# A minibinder against an alveolate THAP4-like beta-barrel

The target was the THAP4-like heme-binding beta-barrel domain-containing protein from Alveolata.

Target sequence: MDTAKPSDKLVFFQGSWKGQGKVLEKPVAYDESLTFTLCRSDPAIVLSVQQFTKHSELGIPLHAENGFIKIYGPPLDAEGTRRVEATFSHPFSLQEVEEGTFDGKRMVLEAKQFQRGPTAKGKQTTAFRREYWINESGDLCYKMFLGVDGAEAFEHLNGELKQV

Starting binder: MLSKEELKKIFDLAYEYVFGKLKDKNPLELLKKVLGRELSKEETEKILKEVEDIVDGMDEVFPEQNEDSPVYVAKELLKELRKQ

Co-folded model of the target and the binder:
Amino acid sequence: MDTAKPSDKLVFFQGSWKGQGKVLEKPVAYDESLTFTLCRSDPAIVLSVQQFTKHSELGIPLHAENGFIKIYGPPLDAEGTRRVEATFSHPFSLQEVEEGTFDGKRMVLEAKQFQRGPTAKGKQTTAFRREYWINESGDLCYKMFLGVDGAEAFEHLNGELKQV
Amino acid sequence: MLSKEELKKIFDLAYEYVFGKLKDKNPLELLKKVLGRELSKEETEKILKEVEDIVDGMDEVFPEQNEDSPVYVAKELLKELRKQ
Repeated sequence: MDTAKPSDKLVFFQGSWKGQGKVLEKPVAYDESLTFTLCRSDPAIVLSVQQFTKHSELGIPLHAENGFIKIYGPPLDAEGTRRVEATFSHPFSLQEVEEGTFDGKRMVLEAKQFQRGPTAKGKQTTAFRREYWINESGDLCYKMFLGVDGAEAFEHLNGELKQV
Repeated sequence: MLSKEELKKIFDLAYEYVFGKLKDKNPLELLKKVLGRELSKEETEKILKEVEDIVDGMDEVFPEQNEDSPVYVAKELLKELRKQ
């Protein structure tokens, strides 16, 4: 019941992934590049994360983030679920800390702490959750849930990325 | 319908409008200059609607903005164009 073996599947996130994401409410798609780099595997797994998006037709930068995901070694339960923490910085003067779990198949992270620099404008993200998994085709999939200005988070973005 | 190149010029104009000290200029005249042609009232409305739809879609994806984000500066330009 100690630390699970490397077969905990975290390694399948590692690498570079490209594809499209989309807004669920509108016919808007964007190009996405997402890279997970293994920084350290012991005593906790640490991945650095780099993400960029562009408007699919115009190439105008939309969103980017840089950060770290840390997966702790000791399981939380008998199924081998692991505690996860992450930190992300965003070029729109937003920084946030996320916490959640990874059960070997699906990573779920939720932000509870947000910081903003002085140039931040407009709506404020006040709730944010993301989920990552690999589908049957071997593609990296995500869902992102977003709440602004105190609203409850709702499923807002989906993405499906192929390993490159 | 605006070409990809024309749309990029409009987003560039928006940045210069907000940060390049063009706020005292007529934004419609700036738009005509950037597009290199005269615009009827109907053509202007179609252009504004097309740009607004694009900006709204971008804003929907990434609601957090800052002072120089493409969405923020574009919204500022559109606001002024709608006042004409």

All structures and outcomes described here were predicted by computer, not measured in a laboratory.

## The binder loop at position 63

The mutant P63Y/Q65R decreased predicted affinity relative to the starting design. In the binder's loop, P63 had rested against target K123, L146 and V148, while Q65 had shared a backbone hydrogen bond with target K121. The mutant could not be placed confidently on the target, so its contacts were unknown and neither substitution could be singled out.

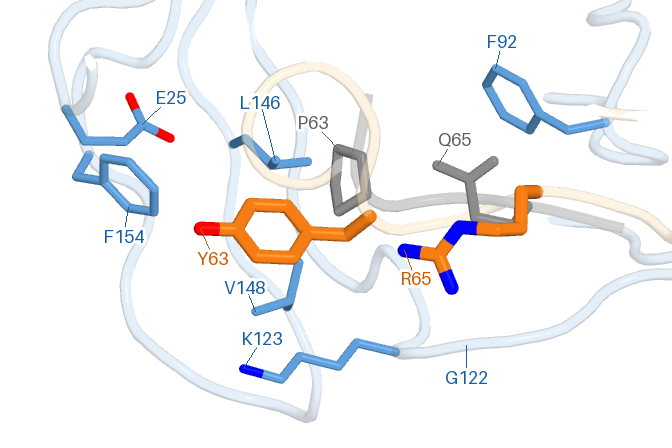
P63Y/Q65R near target F92, K123, L146 and V148, with old side chains in gray, new ones in orange and target residues in blue. Each close-up shows one of several predicted models, with close polar atoms joined by dashes; only those that persist from model to model count as bonds in the text.

P63K, made alone on the starting design, also lowered predicted affinity and gave no reliable binding geometry. Proline is compact and restricts the backbone. Both lysine and tyrosine are larger and remove that restraint, which may have unsettled the loop.

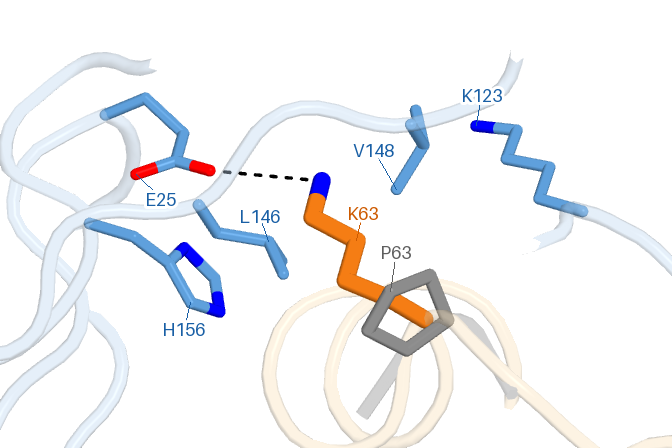
P63K beside target K123, L146 and V148.

## The first helix and target L58

Predicted affinity increased with K8R. In the binder's first helix, K8 had simply leaned on target L58, whereas R8 made a hydrogen bond to that residue's backbone. Arginine's longer reach and broad array of donors probably suited an exposed carbonyl in this target loop. The mutant became the best design so far.

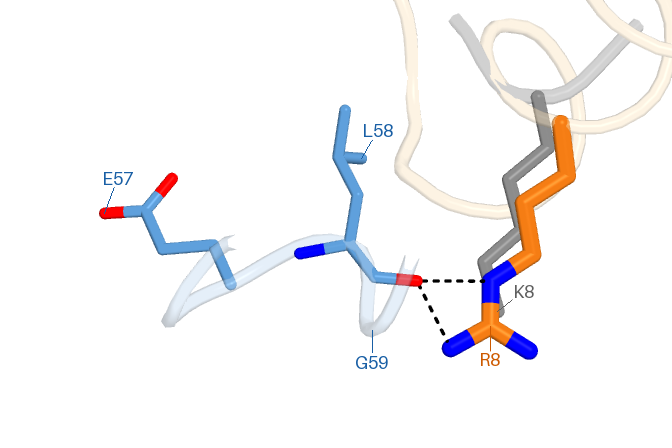
K8R next to target E57, L58 and G59.

Adding R8E/Q65N to that design decreased predicted affinity. Glutamate cannot donate a hydrogen bond to a carbonyl, and E8 had no lasting contact with the target. Binder N65 kept the backbone bond to target K121, but a salt bridge between binder E60 and target K26 disappeared. The loss of arginine was a plausible cause, though its effect could not be separated from that of Q65N. Both substitutions were dropped.

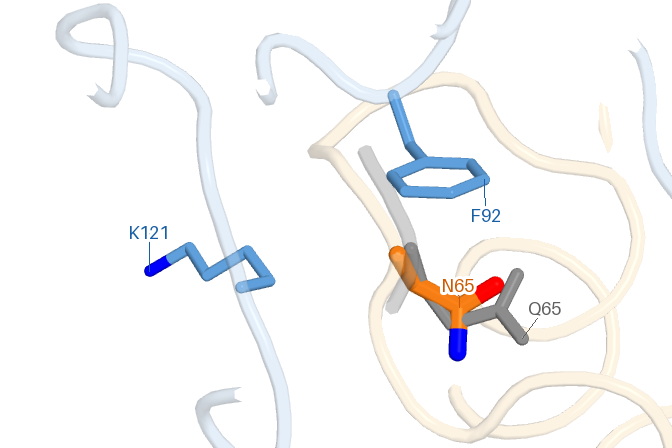
Q65N with target F92 and K121.

## The binder loop at positions 64 and 62

E64D reduced predicted affinity compared with the K8R design. Like the glutamate, binder D64 formed a salt bridge with target R116 and hydrogen bonds with T125. It also gained a backbone bond to target K123, but no longer packed against T125.

Elsewhere, binder E60 switched its salt bridge from target K26 to K123, binder E67 lost its backbone bond to target T119, and binder K4 left target L58. The shorter acid may have reached its partners only by pulling the binder out of position.

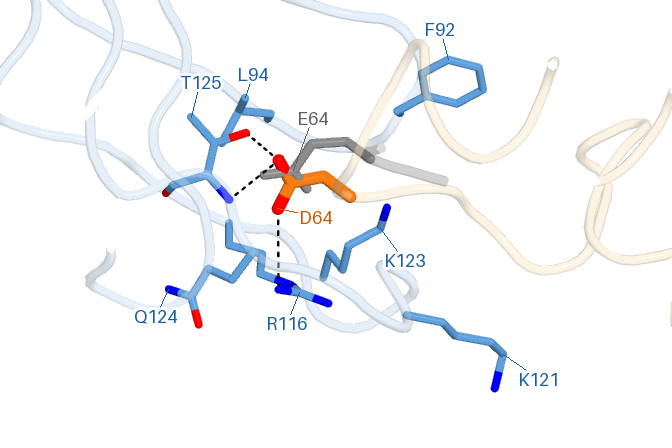
E64D among target R116, K123, Q124 and T125.

With L22E/F62W, predicted affinity rose. Binder position 22 lay in a separate loop and made no persistent target contact as either residue. At position 62, phenylalanine had touched only target H63 in the K8R design. Tryptophan extended to target H90, F92, F128, M144 and L146 as well, and formed a hydrogen bond with T125.

The larger indole ring appeared to fill a mostly hydrophobic pocket while offering its NH to a polar partner. Binder E60 also ceased to sit close to the like charge of target E25. The contacts pointed to W62 as the source of the gain, but neither substitution was tested alone. Both were carried forward in the new best design so far.

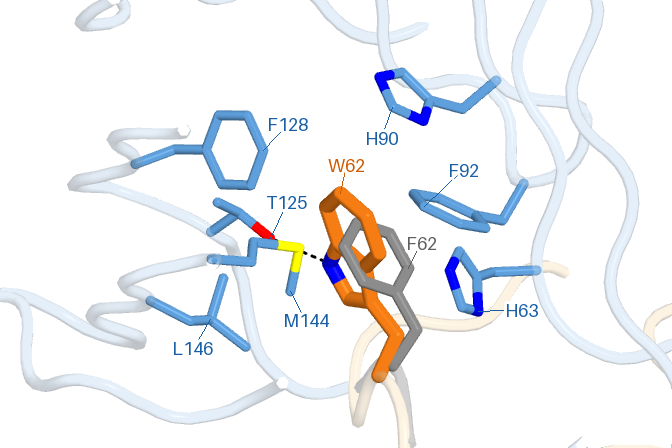
F62W surrounded by target H63, H90, F92, T125, F128, M144 and L146.

## The first helix and the R116 salt bridge

L7F/F11L caused a large decrease in predicted affinity against the best design so far. In the first helix, binder F7 touched target I60 in addition to L58, and binder L11 still met I60. However, binder M58 lost contact with target H55, and binder P70 with target I60. Moving the aromatic ring by a helical turn may have changed how the helices sat on this patch, even though both positions stayed hydrophobic.

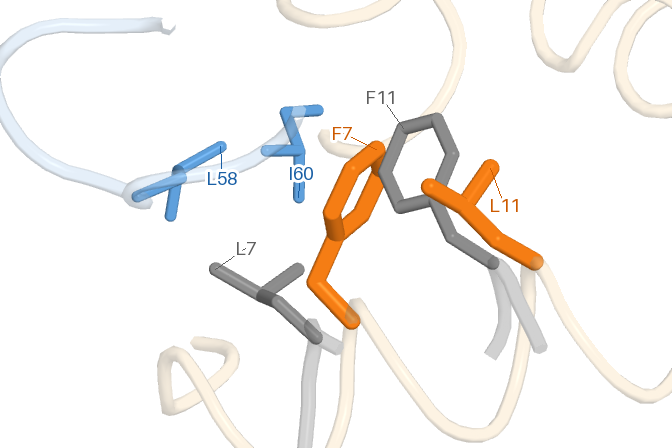
L7F/F11L against target L58 and I60.

Predicted affinity also fell sharply for F11M/E64K, and no dependable model of the complex emerged. Binder F11 had covered target I60, while binder E64 had paired with target R116 and hydrogen-bonded to T125. Lysine at position 64 would be expected to repel R116, but the loss of the ring at position 11 could also have contributed.

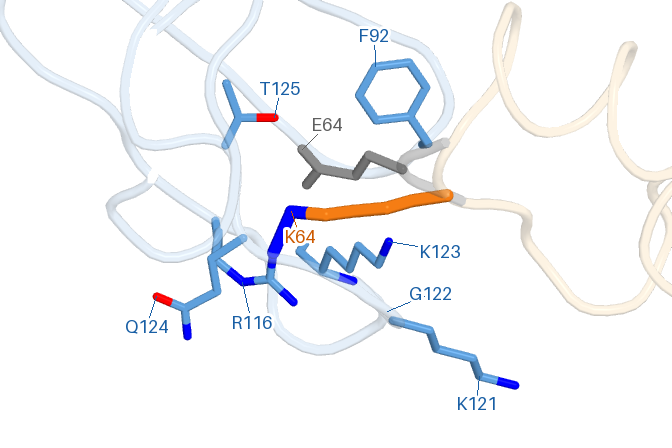
E64K near target R116, K123, Q124 and T125.

K4M, near the start of the first helix, decreased predicted affinity. Methionine lay against target E57 and L58, just as lysine had. Farther away, binder W62 gained contact with target L157 but lost its hydrogen bond to T125, and binder E64 lost its packing against target K123. A nonpolar side chain may have been poorly suited to a spot beside acidic E57, although the local contacts did not explain the result. The best design so far remained K8R/L22E/F62W.

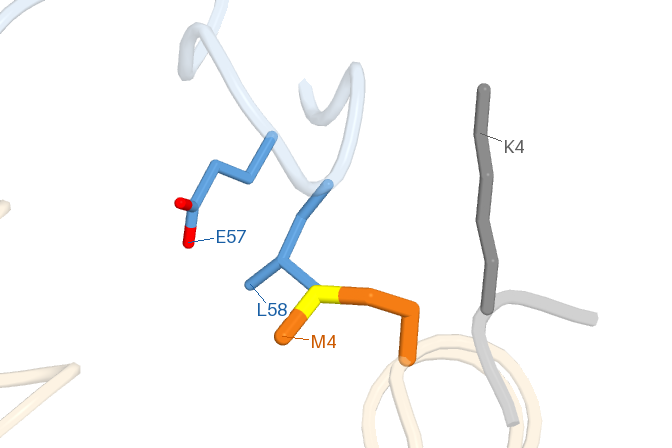
K4M alongside target E57 and L58.

## The third helix

The conservative substitution E60D decreased predicted affinity steeply. Binder D60 retained glutamate's packing and salt bridge with target K26, along with the hydrogen bond from its backbone to target H156. The contacts therefore offered no explanation. Aspartate's shorter reach and weaker preference for helices were possible reasons.

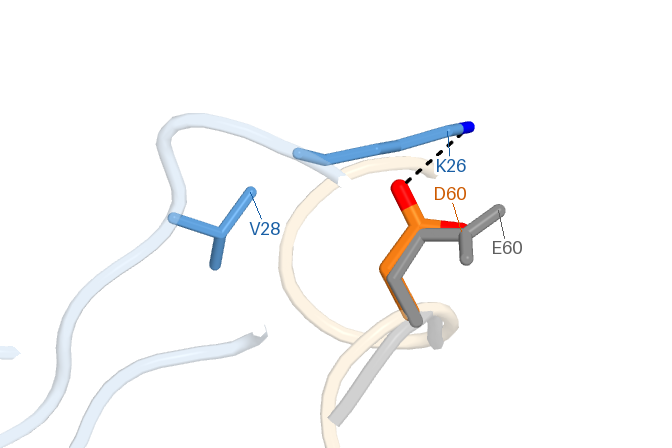
E60D with target K26 and V28.

M58Q likewise brought a large drop in predicted affinity, and the binder's position on the target became uncertain. Binder M58 had nestled among target H55, I60 and L62. Glutamine is of similar length but ends in a polar amide, which would probably be costly to bury against this largely nonpolar surface. Neither substitution in this helix was kept.

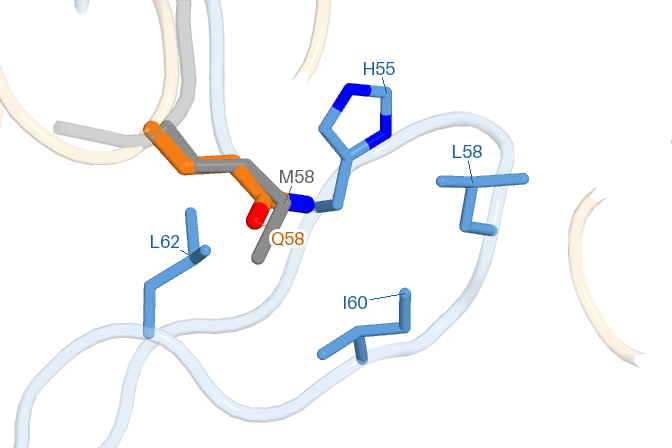
M58Q near target H55, L58, I60 and L62.

## The binder loop along target T119 and K121

Q65S lowered predicted affinity relative to the best design so far. The backbone hydrogen bond from binder position 65 to target K121 survived, as it had with asparagine, so the contacts did not account for the decrease. Every mutant that replaced Q65 had fared worse than its parent, but only this one isolated the position.

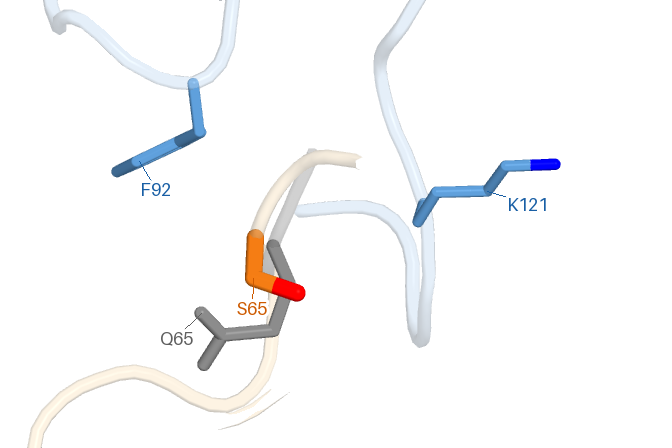
Q65S beside target F92 and K121.

A large decrease in predicted affinity followed E67G. Binder E67 had lain against target T119 and K121 and shared a backbone hydrogen bond with T119. Glycine only grazed these residues, and the bond was gone. Removing the side chain probably both reduced packing and loosened the loop, suggesting that even a backbone bond can depend on the side chain.

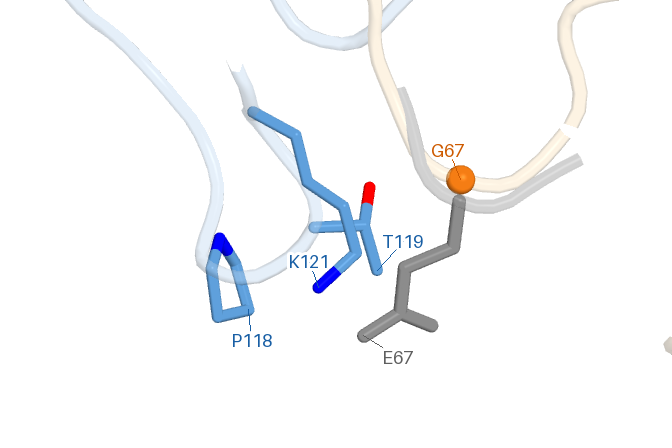
E67G next to target P118, T119 and K121.

N66S increased predicted affinity. Binder N66 had touched target F92 and T119 and hydrogen-bonded to the latter, whereas serine kept only the F92 contact. Nearby, binder P63 left target L146 but gained a backbone hydrogen bond with K123, and binder Q65 settled against target K121. The smaller side chain may have let the loop fit more closely along the target backbone. The substitution joined the best design so far.

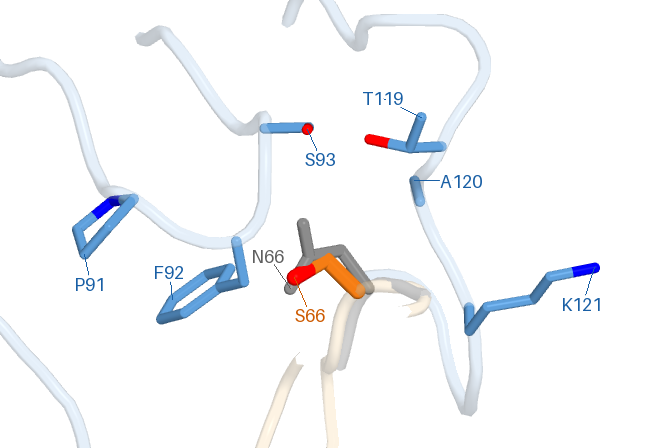
N66S near target F92, T119 and K121.

## The start of the first helix

On that background, K4N raised predicted affinity and was retained. Binder N4 kept lysine's contact with target L58 but gave up the one with E57, so the contacts did not readily explain the gain. Taken with K4M, the result suggested that a short polar residue suited this position better than a long one, and that a positive charge was unnecessary.

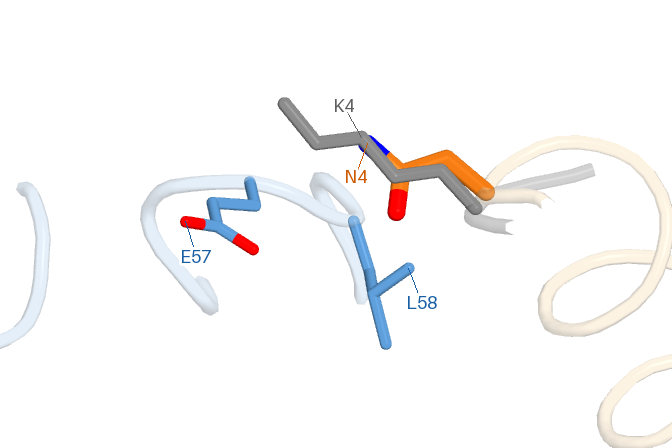
K4N beside target E57 and L58.

## The interface as a whole

The best design overall carried K4N/K8R/L22E/F62W/N66S. Its predicted affinity was far higher than that of the starting design, and its interface was modelled with confidence.

Final binder: MLSNEELRKIFDLAYEYVFGKEKDKNPLELLKKVLGRELSKEETEKILKEVEDIVDGMDEVWPEQSEDSPVYVAKELLKELRKQ

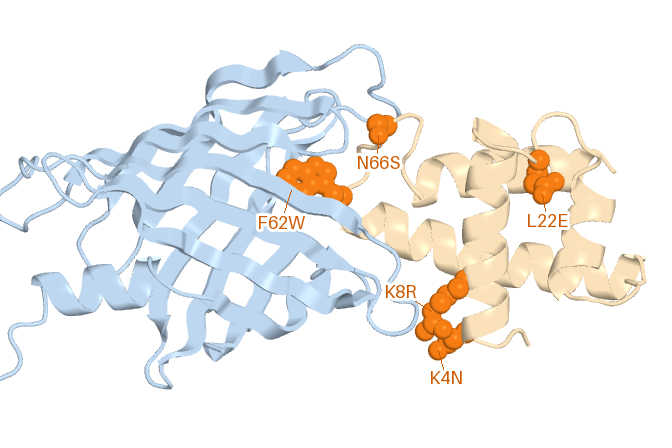
The final complex, with the target in pale blue, the binder in pale orange and the side chains that differ from the start as orange spheres.

The predictions favored a binder that gripped the target in two regions. Around target L58 and I60, they favored hydrophobic L7, F11 and M58 on the binder, with R8 bonding to the target backbone and a short polar residue at position 4. In the neighboring pocket lined by target F92, F128, M144 and L146, they favored a large aromatic with a hydrogen-bond donor, W62, although it was only introduced together with L22E.

Around that pocket, the preferred binder residues were full-length glutamates at positions 60 and 64, facing target K26 and R116. Binder P63, Q65, a small S66 and E67 held the loop along target T119 to K123. The predictions argued against shortening E60, E64 or Q65, making position 58 polar, putting lysine at 63 or methionine at 4, and using glycine at 67. Charge reversals at 8 and 64 and replacements of F11 also fared poorly, though only in double mutants.